# Side chains at the interface: a minibinder for DsrE/TusD

The target is the bacterial sulfurtransferase DsrE/TusD.

Target sequence: MKFAVLVYEGPYNHEASDSAYNFIQAALEKGHECRGIFFYHDGVYNVTKLMDPPQDDRHIANRWSELGAKGIDIVVCIAAAKRRGIVDDVLVDNVRISGLGQLTMMAIEADRMVVFGD

Starting binder: HDTMYDDEESFDDKGYPVKARNLRDSPDPRLRDSVEMSVWVPSVREWRTFIVPREDFVIFANQ

Here is the predicted structure of the unmutated complex.
């Protein structure tokens, strides 16, 4: 099964980021394919390299970047990023900025879209 | 303009059947800050619908 994921809540203070990551890892372990991940609204904060958590806590942006390094298409909403002052230079490696057209393509090409937010 | 677009892929350039409905008048107050985005998926001949925050939904599909 091919799935895509939409995340629209920020890291650490909300469950959506952790829930989405855990879902993706479990689905990949079962042999499913991730078509892509789209970060929208406050979800764009998940992939900034400016986060600096304590050493004994998870680094949320780095684990998203690792998924991108494996070839998963990770897209950050340009409108959401612009509103929040997020430019390409502050994003982790292996993600790209694009618009809602990419979410549409993911919705068309995936067998299932899974949404994580409130 | 009522056309949907983004920086790299404009829906008006691609012709994707996308529609959006502003939920500001919903009887459910939790939905009033949201948009209902619908995408036509040709392979299954169904609309696929998402409810997402309106604040950053800058593209508005013609209906």
């Amino acid at each position: 099964m091919k799935f895509a994921v939409l995340v629209y809540e920020g890291p650490y203070n909300h469950e959506a980021s952790d829930s989405a990551y855990n879902f993706i890892q479990a689905a990949l372990e079962k042999g499913h394919e991730c078509r892509g991940i789209f970060f929208y609204h406050d979800g764009v904060y998940n992939v900034t390299k400016l986060m600096d958590p304590p050493q004994d806590d998870r680094h949320i942006a780095n684990r998203w970047s690792e998924l991108g390094a494996k070839g998963i298409d990770i897209v950050v909403c340009i409108a959401a990023a612009k509103r929040r002052g997020i430019v390409d230079d502050v994003l982790v490696d292996n993600v790209r900025i694009s618009g809602l057209g990419q979410l549409t393509m993911m919705a068309i090409e995936a067998d299932r879209m899974v949404v994580f937010g409130d | 303009h009522d056309t949907m677009y983004d920086d790299e892929e404009s829906f008006d350039d691609k012709g994707y059947p996308v529609k959006a409905r502003n939920l500001r008048d919903s009887p459910d107050p939790r939905l009033r800050d949201s948009v209902e985005m619908s995408v036509w998926v040709p392979s299954v001949r169904e609309w696929r619908t998402f409810i997402v925050p309106r604040e950053d939904f800058v593209i508005f599909a013609n209906q």

Every structure and verdict here comes from computation, with no affinity measured.

## Candidate 1

Q: What does p.Glu9Tyr do in the binder's first strand?

A: Computed binding drops sharply. Glu9 has no stable contact to lose, yet the variant cannot be placed reliably on the target, so contacts offer no explanation. The starting binder remains the working design.

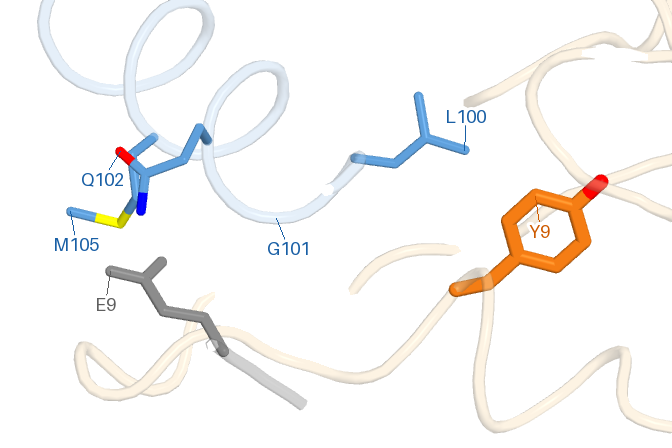
p.Glu9Tyr overlaid on the earlier pose, with the old side chain gray, the new orange, and target Leu100, Gly101, Gln102 and Met105 blue. Throughout, dashed lines are the polar contacts of just the one model drawn; the text goes by what most predictions agree on, which may be fewer bonds.

## Candidate 2

Q: How about p.Phe11Ile and p.Val39Asn, in the first and third strands?

A: Predicted affinity falls steeply, and no dependable pose emerges. Phe11 originally rests on target Leu100, Gly101 and Thr104, and Val39 on target Thr104, Ala107 and Ile108. Smaller or more polar side chains may suit this largely nonpolar helix poorly, though neither mutation is isolated.

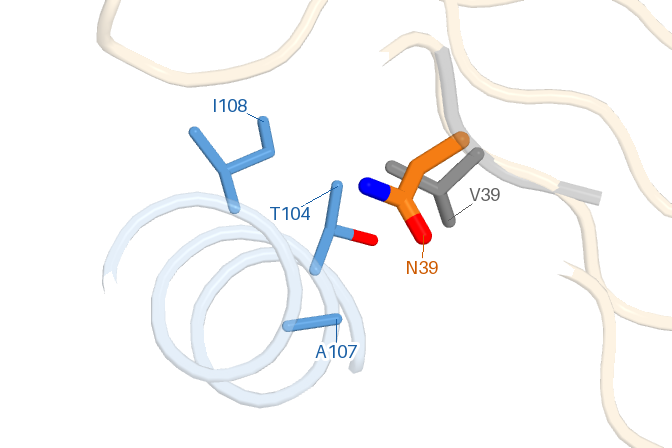
p.Val39Asn beside target Thr104, Ala107 and Ile108.

## Candidate 3

Q: What follows from p.Asp13Trp and p.Pro53Leu, in the first and fourth strands?

A: Computed binding goes up greatly, and both mutations enter the working design. Asp13 has no lasting partner, whereas Trp13 covers target Gly101, Thr104, Met105 and Ile108, plausibly burying nonpolar surface. Leu53 keeps proline's backbone hydrogen bond to target Tyr40 and packing on His41, while trading target Tyr8 for Arg83.

The pose also shifts: binder Phe50 gains target Leu6 and Leu103, while some other contacts lapse. Neither mutation can take sole credit.

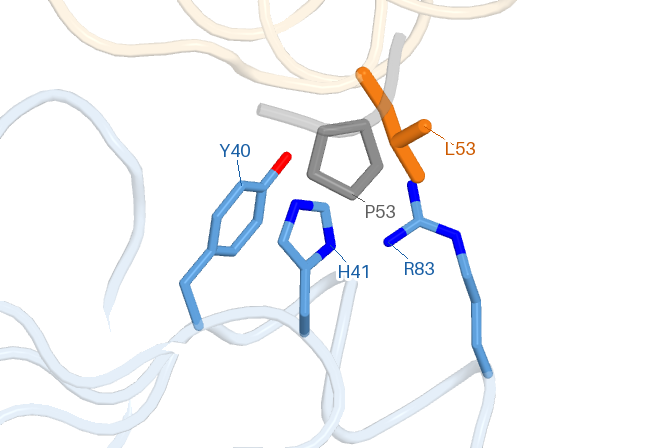
p.Pro53Leu in the new pose, with target Tyr40, His41 and Arg83.

## Candidate 4

Q: What does the loop mutation p.Val44Phe do?

A: Predicted affinity holds about level, so valine stays. Val44 grazes target Asp111, and phenylalanine packs against it. A nonpolar ring probably gains little beside a carboxylate.

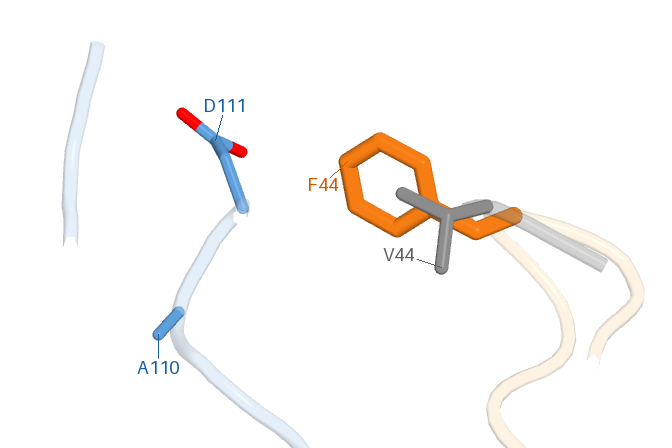
p.Val44Phe near target Ala110 and Asp111.

## Candidate 5

Q: How do p.Tyr16Trp, in the second strand, and p.Leu53Glu fare?

A: Computed binding goes down, and neither is kept. Either ring at position 16 lies against target Ile108, and Glu53 preserves leucine's contacts with target Tyr40, His41 and Arg83. Other positions even gain contacts, leaving the decline unexplained.

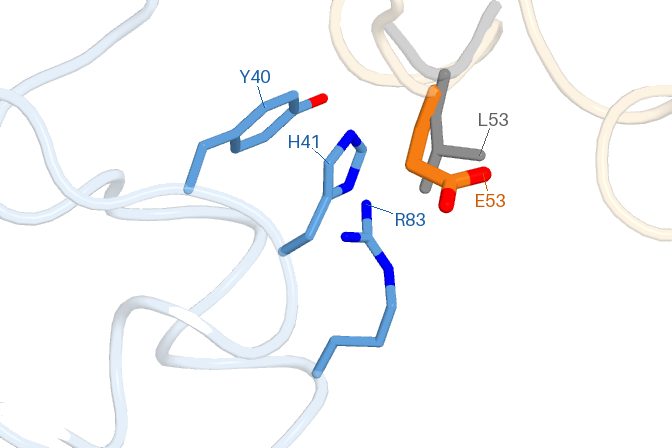
p.Leu53Glu with target Tyr40, His41 and Arg83.

## Candidate 6

Q: What about p.Phe50Tyr in the fourth strand, with p.Phe57Asn in the binder's helix?

A: The pair brings a large fall in predicted affinity and leaves the pose uncertain. Phe50 nestles among target Leu6, Leu103, Ala107 and Met113, where a hydroxyl could be costly to bury. Phe57 only brushes target Leu100, but its replacement may also contribute.

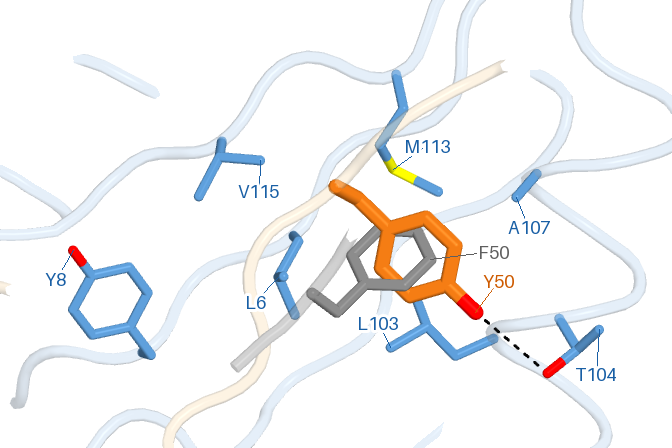
p.Phe50Tyr among target Leu6, Leu103, Ala107 and Met113.

## Candidate 7

Q: What happens when p.Val41Leu adds a carbon in the third strand?

A: Predicted affinity falls, so valine stays. Both side chains meet target Ile108, but binder Phe50 now loses target Leu6, Ala107 and Met113. The longer leucine may disturb the fit nearby.

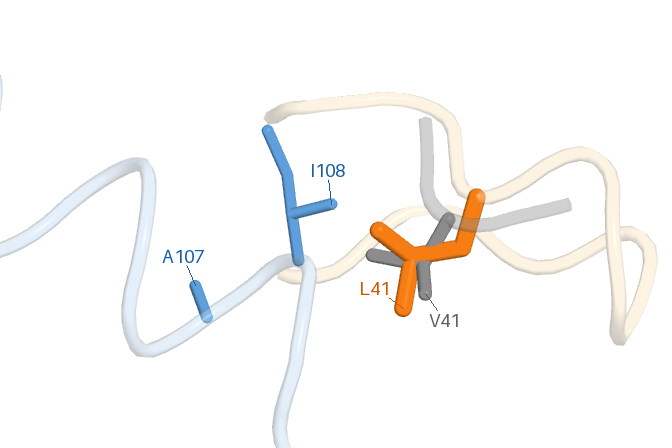
p.Val41Leu beside target Ala107 and Ile108.

## Candidate 8

Q: Where do p.Val39Leu and the helix mutation p.Asp56Ile lead?

A: Computed binding goes far down, with no trustworthy placement. In the working design, Val39 fits against target Thr104 and Ile108, while Asp56 hydrogen-bonds to target Tyr40 and forms a salt bridge with Arg83. An isoleucine side chain can make neither polar interaction, and leucine may crowd the target helix.

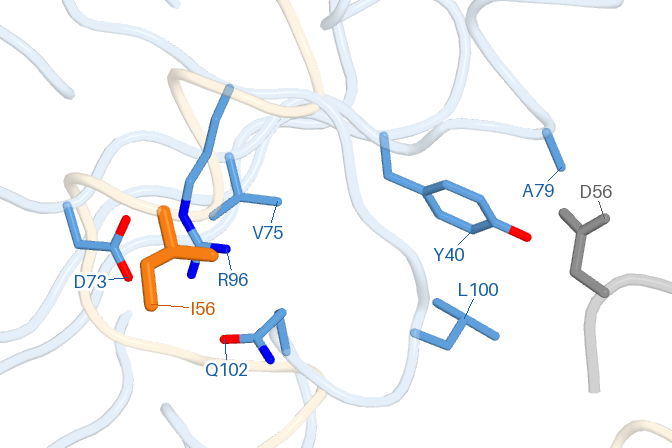
p.Asp56Ile overlaid on the earlier pose, near target Tyr40, Ala79 and Leu100.

## Candidate 9

Q: What comes of p.Asp12Ile and p.Met37Tyr, in the first and third strands?

A: Predicted affinity rises, and both are carried forward. Met37 simply packs against target Thr104, whereas Tyr37 hydrogen-bonds to it, which may suit this polar spot on the helix. Position 12 makes no persistent contact either way, but an indirect contribution remains possible.

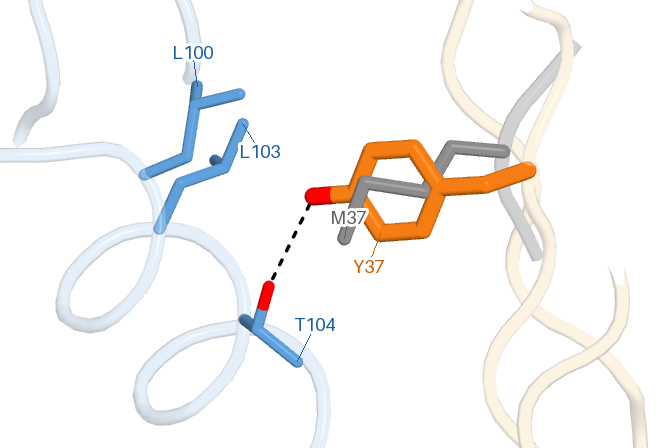
p.Met37Tyr with target Leu100, Leu103 and Thr104.

## Candidate 10

Q: How does the binder respond to p.Trp13Tyr with p.Asp56Met?

A: Its computed binding falls heavily, and both are dropped. The smaller ring keeps target Thr104 and Met105 but loses Gly101. Met56 touches target Tyr40, Cys77, Ala79 and Leu100, yet gives up aspartate's hydrogen bond and salt bridge. The added packing apparently cannot offset the combined losses.

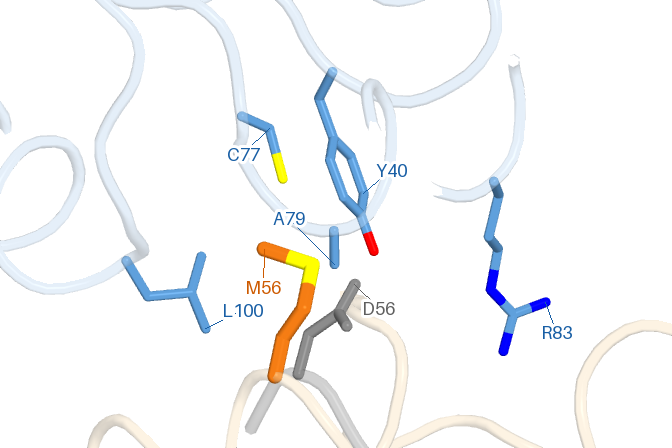
p.Asp56Met among target Tyr40, Cys77, Ala79, Arg83 and Leu100.

## Candidate 11

Q: And two tryptophans, p.Tyr16Trp and p.Asp56Trp?

A: Predicted affinity is much lower, and the complex has no reliable arrangement. Tyr16 normally leans on target Ile108, while Asp56 engages target Tyr40 and Arg83. Replacing that small acid with a bulky neutral ring is a plausible cause, though position 16 may share the blame.

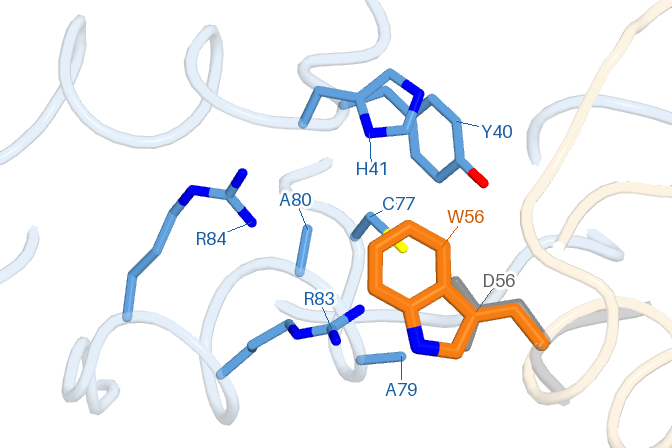
p.Asp56Trp near target Tyr40, His41, Arg83 and Arg84.

## Candidate 12

Q: What do p.Lys14Met in a loop and p.Arg48Asp in the fourth strand do?

A: They lower computed binding and are set aside. Neither residue at position 14 holds a target contact. Arg48 hydrogen-bonds to the backbone of target Ala107, Ala110 and Asp111, around a helix end, while Asp48 merely skims target Ala107 and Met113. Losing arginine's reach and hydrogen-bond donors probably outweighs the new contacts from binder Ser43 and Val44 to target Asp111.

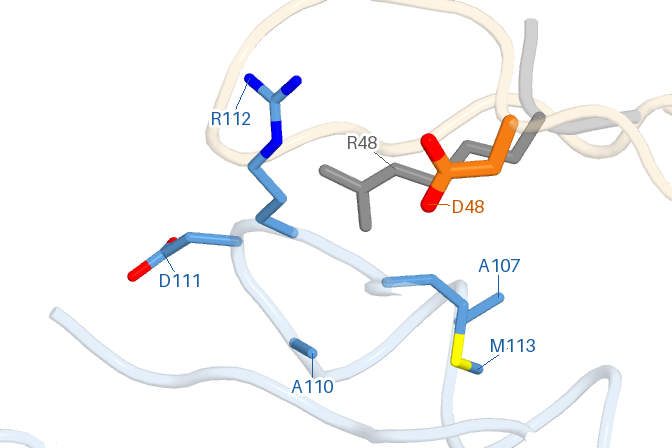
p.Arg48Asp with target Ala107, Ala110, Asp111 and Met113.

## Candidate 13

Q: What is the effect of p.Leu53Ile with p.Asp56Ala?

A: Predicted affinity falls a long way. Ile53 retains the backbone bond to target Tyr40 but swaps His41 for Arg83, and Ala56 keeps only target Leu100. Binder positions 55 and 56 both lose salt bridges to target Arg83, and a new one from binder Asp33 apparently cannot compensate.

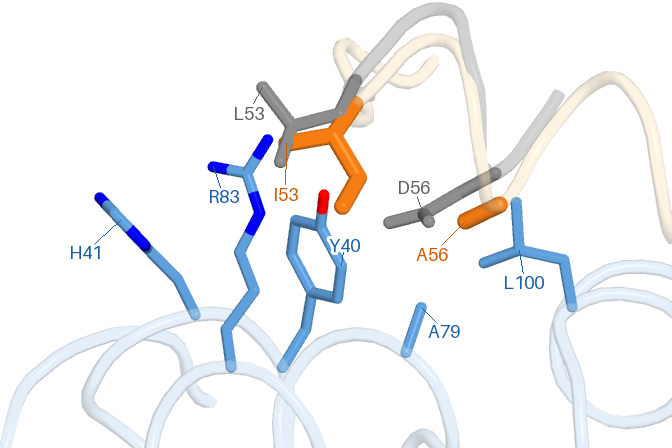
p.Asp56Ala and p.Leu53Ile near target Tyr40, His41, Arg83 and Leu100.

## Candidate 14

Q: How do the helix neighbors p.Glu55Tyr and p.Asp56Pro fare?

A: Computed binding drops steeply, and the binder's position becomes unclear. Both acids that pair with target Arg83 are gone, a likely cost, and proline may also distort the local backbone.

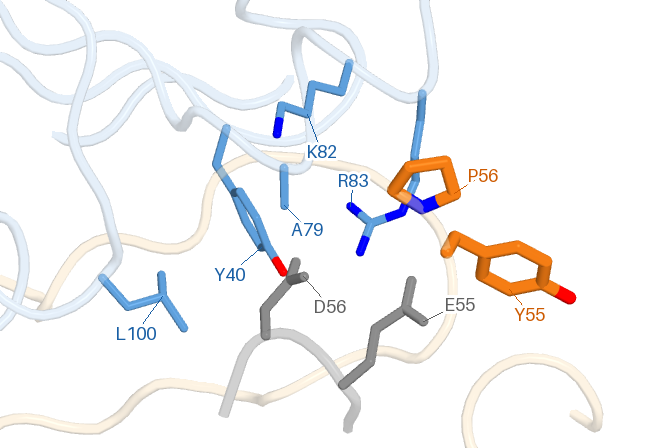
p.Asp56Pro and p.Glu55Tyr overlaid on the earlier pose, near target Tyr40, Lys82 and Arg83.

## Candidate 15

Q: What does p.Asp2Ile do in the binder's N-terminal loop?

A: Computed binding goes up, and Ile2 joins the working design. Neither the acid nor its nonpolar replacement touches the target consistently, so contacts do not explain the gain.

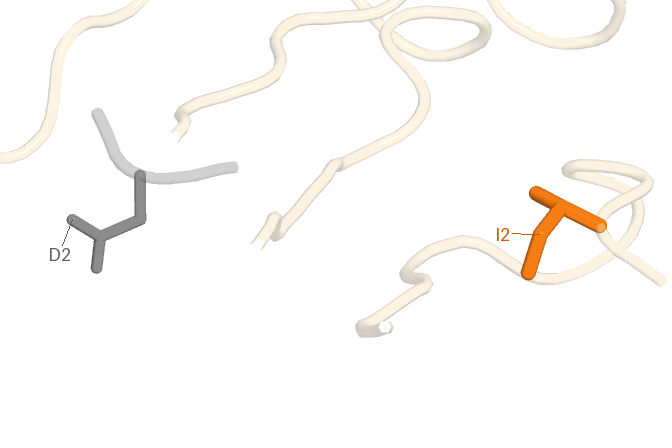
p.Asp2Ile in the new pose, with no target residue near enough to draw.

## Candidate 16

Q: What happens when p.Asp56Gln replaces an acid with a longer amide?

A: Predicted affinity falls, so aspartate stays. Gln56 still hydrogen-bonds to target Tyr40 and exchanges target Leu100 for Ala79. However, the salt bridge to target Arg83 disappears, as does the one from binder Glu55. This single mutation suggests that charge matters here beyond hydrogen bonding, although length changes too.

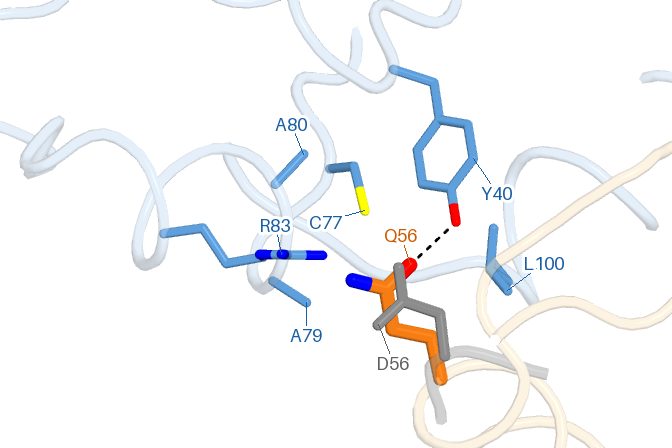
p.Asp56Gln among target Tyr40, Ala79, Arg83 and Leu100.

## Candidate 17

Q: What about p.Leu53Val with p.Glu55Met?

A: Computed binding goes down sharply, and neither is kept. Val53 loses leucine's backbone bond to target Tyr40 and its packing on His41 and Arg83, while Met55 forfeits the salt bridge to target Arg83. Neither finds another partner, suggesting that this edge of the interface loosens.

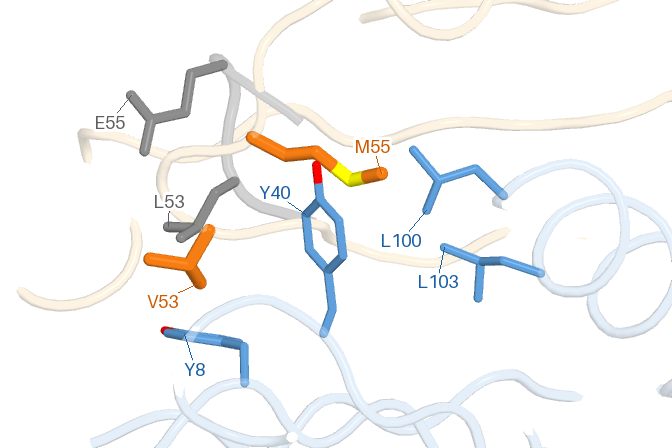
p.Leu53Val and p.Glu55Met in the new pose, with target Tyr8, Tyr40, Leu100 and Leu103.

## What the predictions favor

The best design carries p.Asp2Ile, p.Asp12Ile, p.Asp13Trp, p.Met37Tyr and p.Pro53Leu. Its predicted affinity is far above the starting binder's, and its interface is modelled with confidence.

Final binder: HITMYDDEESFIWKGYPVKARNLRDSPDPRLRDSVEYSVWVPSVREWRTFIVLREDFVIFANQ

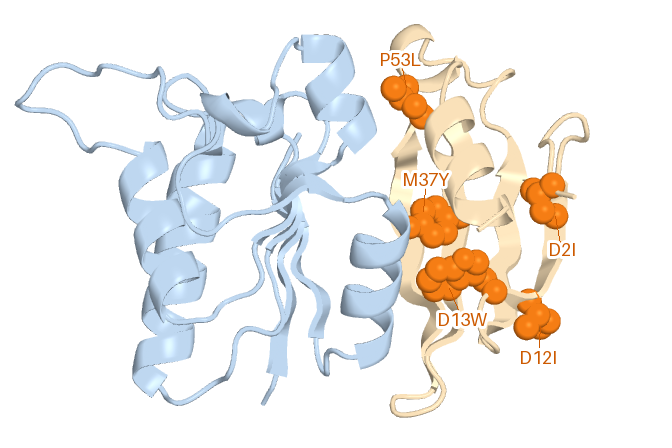
The final complex, with the target pale blue, the binder pale orange and the mutated side chains as orange spheres.

Along the target helix from Leu100 to Ile108, the predictions favor fitted nonpolar packing: broad Trp13, aromatic Tyr16 and Phe60, and compact Val39 and Val41 on the binder. Binder Tyr37 adds a hydrogen bond to target Thr104, and binder Phe50 sits among target Leu6, Leu103, Ala107 and Met113.

Around that surface, they favor matched polar groups. Binder Arg48 supplies a long donor to the target backbone, binder Leu53 bonds through its backbone to target Tyr40, and the binder's acids Glu55 and Asp56 pair with target Arg83.

The clearest things to avoid are leucine at binder position 41 and losing the acid at 56, since every candidate replacing Asp56 has lower predicted affinity. Paired mutations also caution, less conclusively, against tryptophan at 16, asparagine or leucine at 39, an acid at 48, a hydroxyl at 50 and a neutral residue at 55.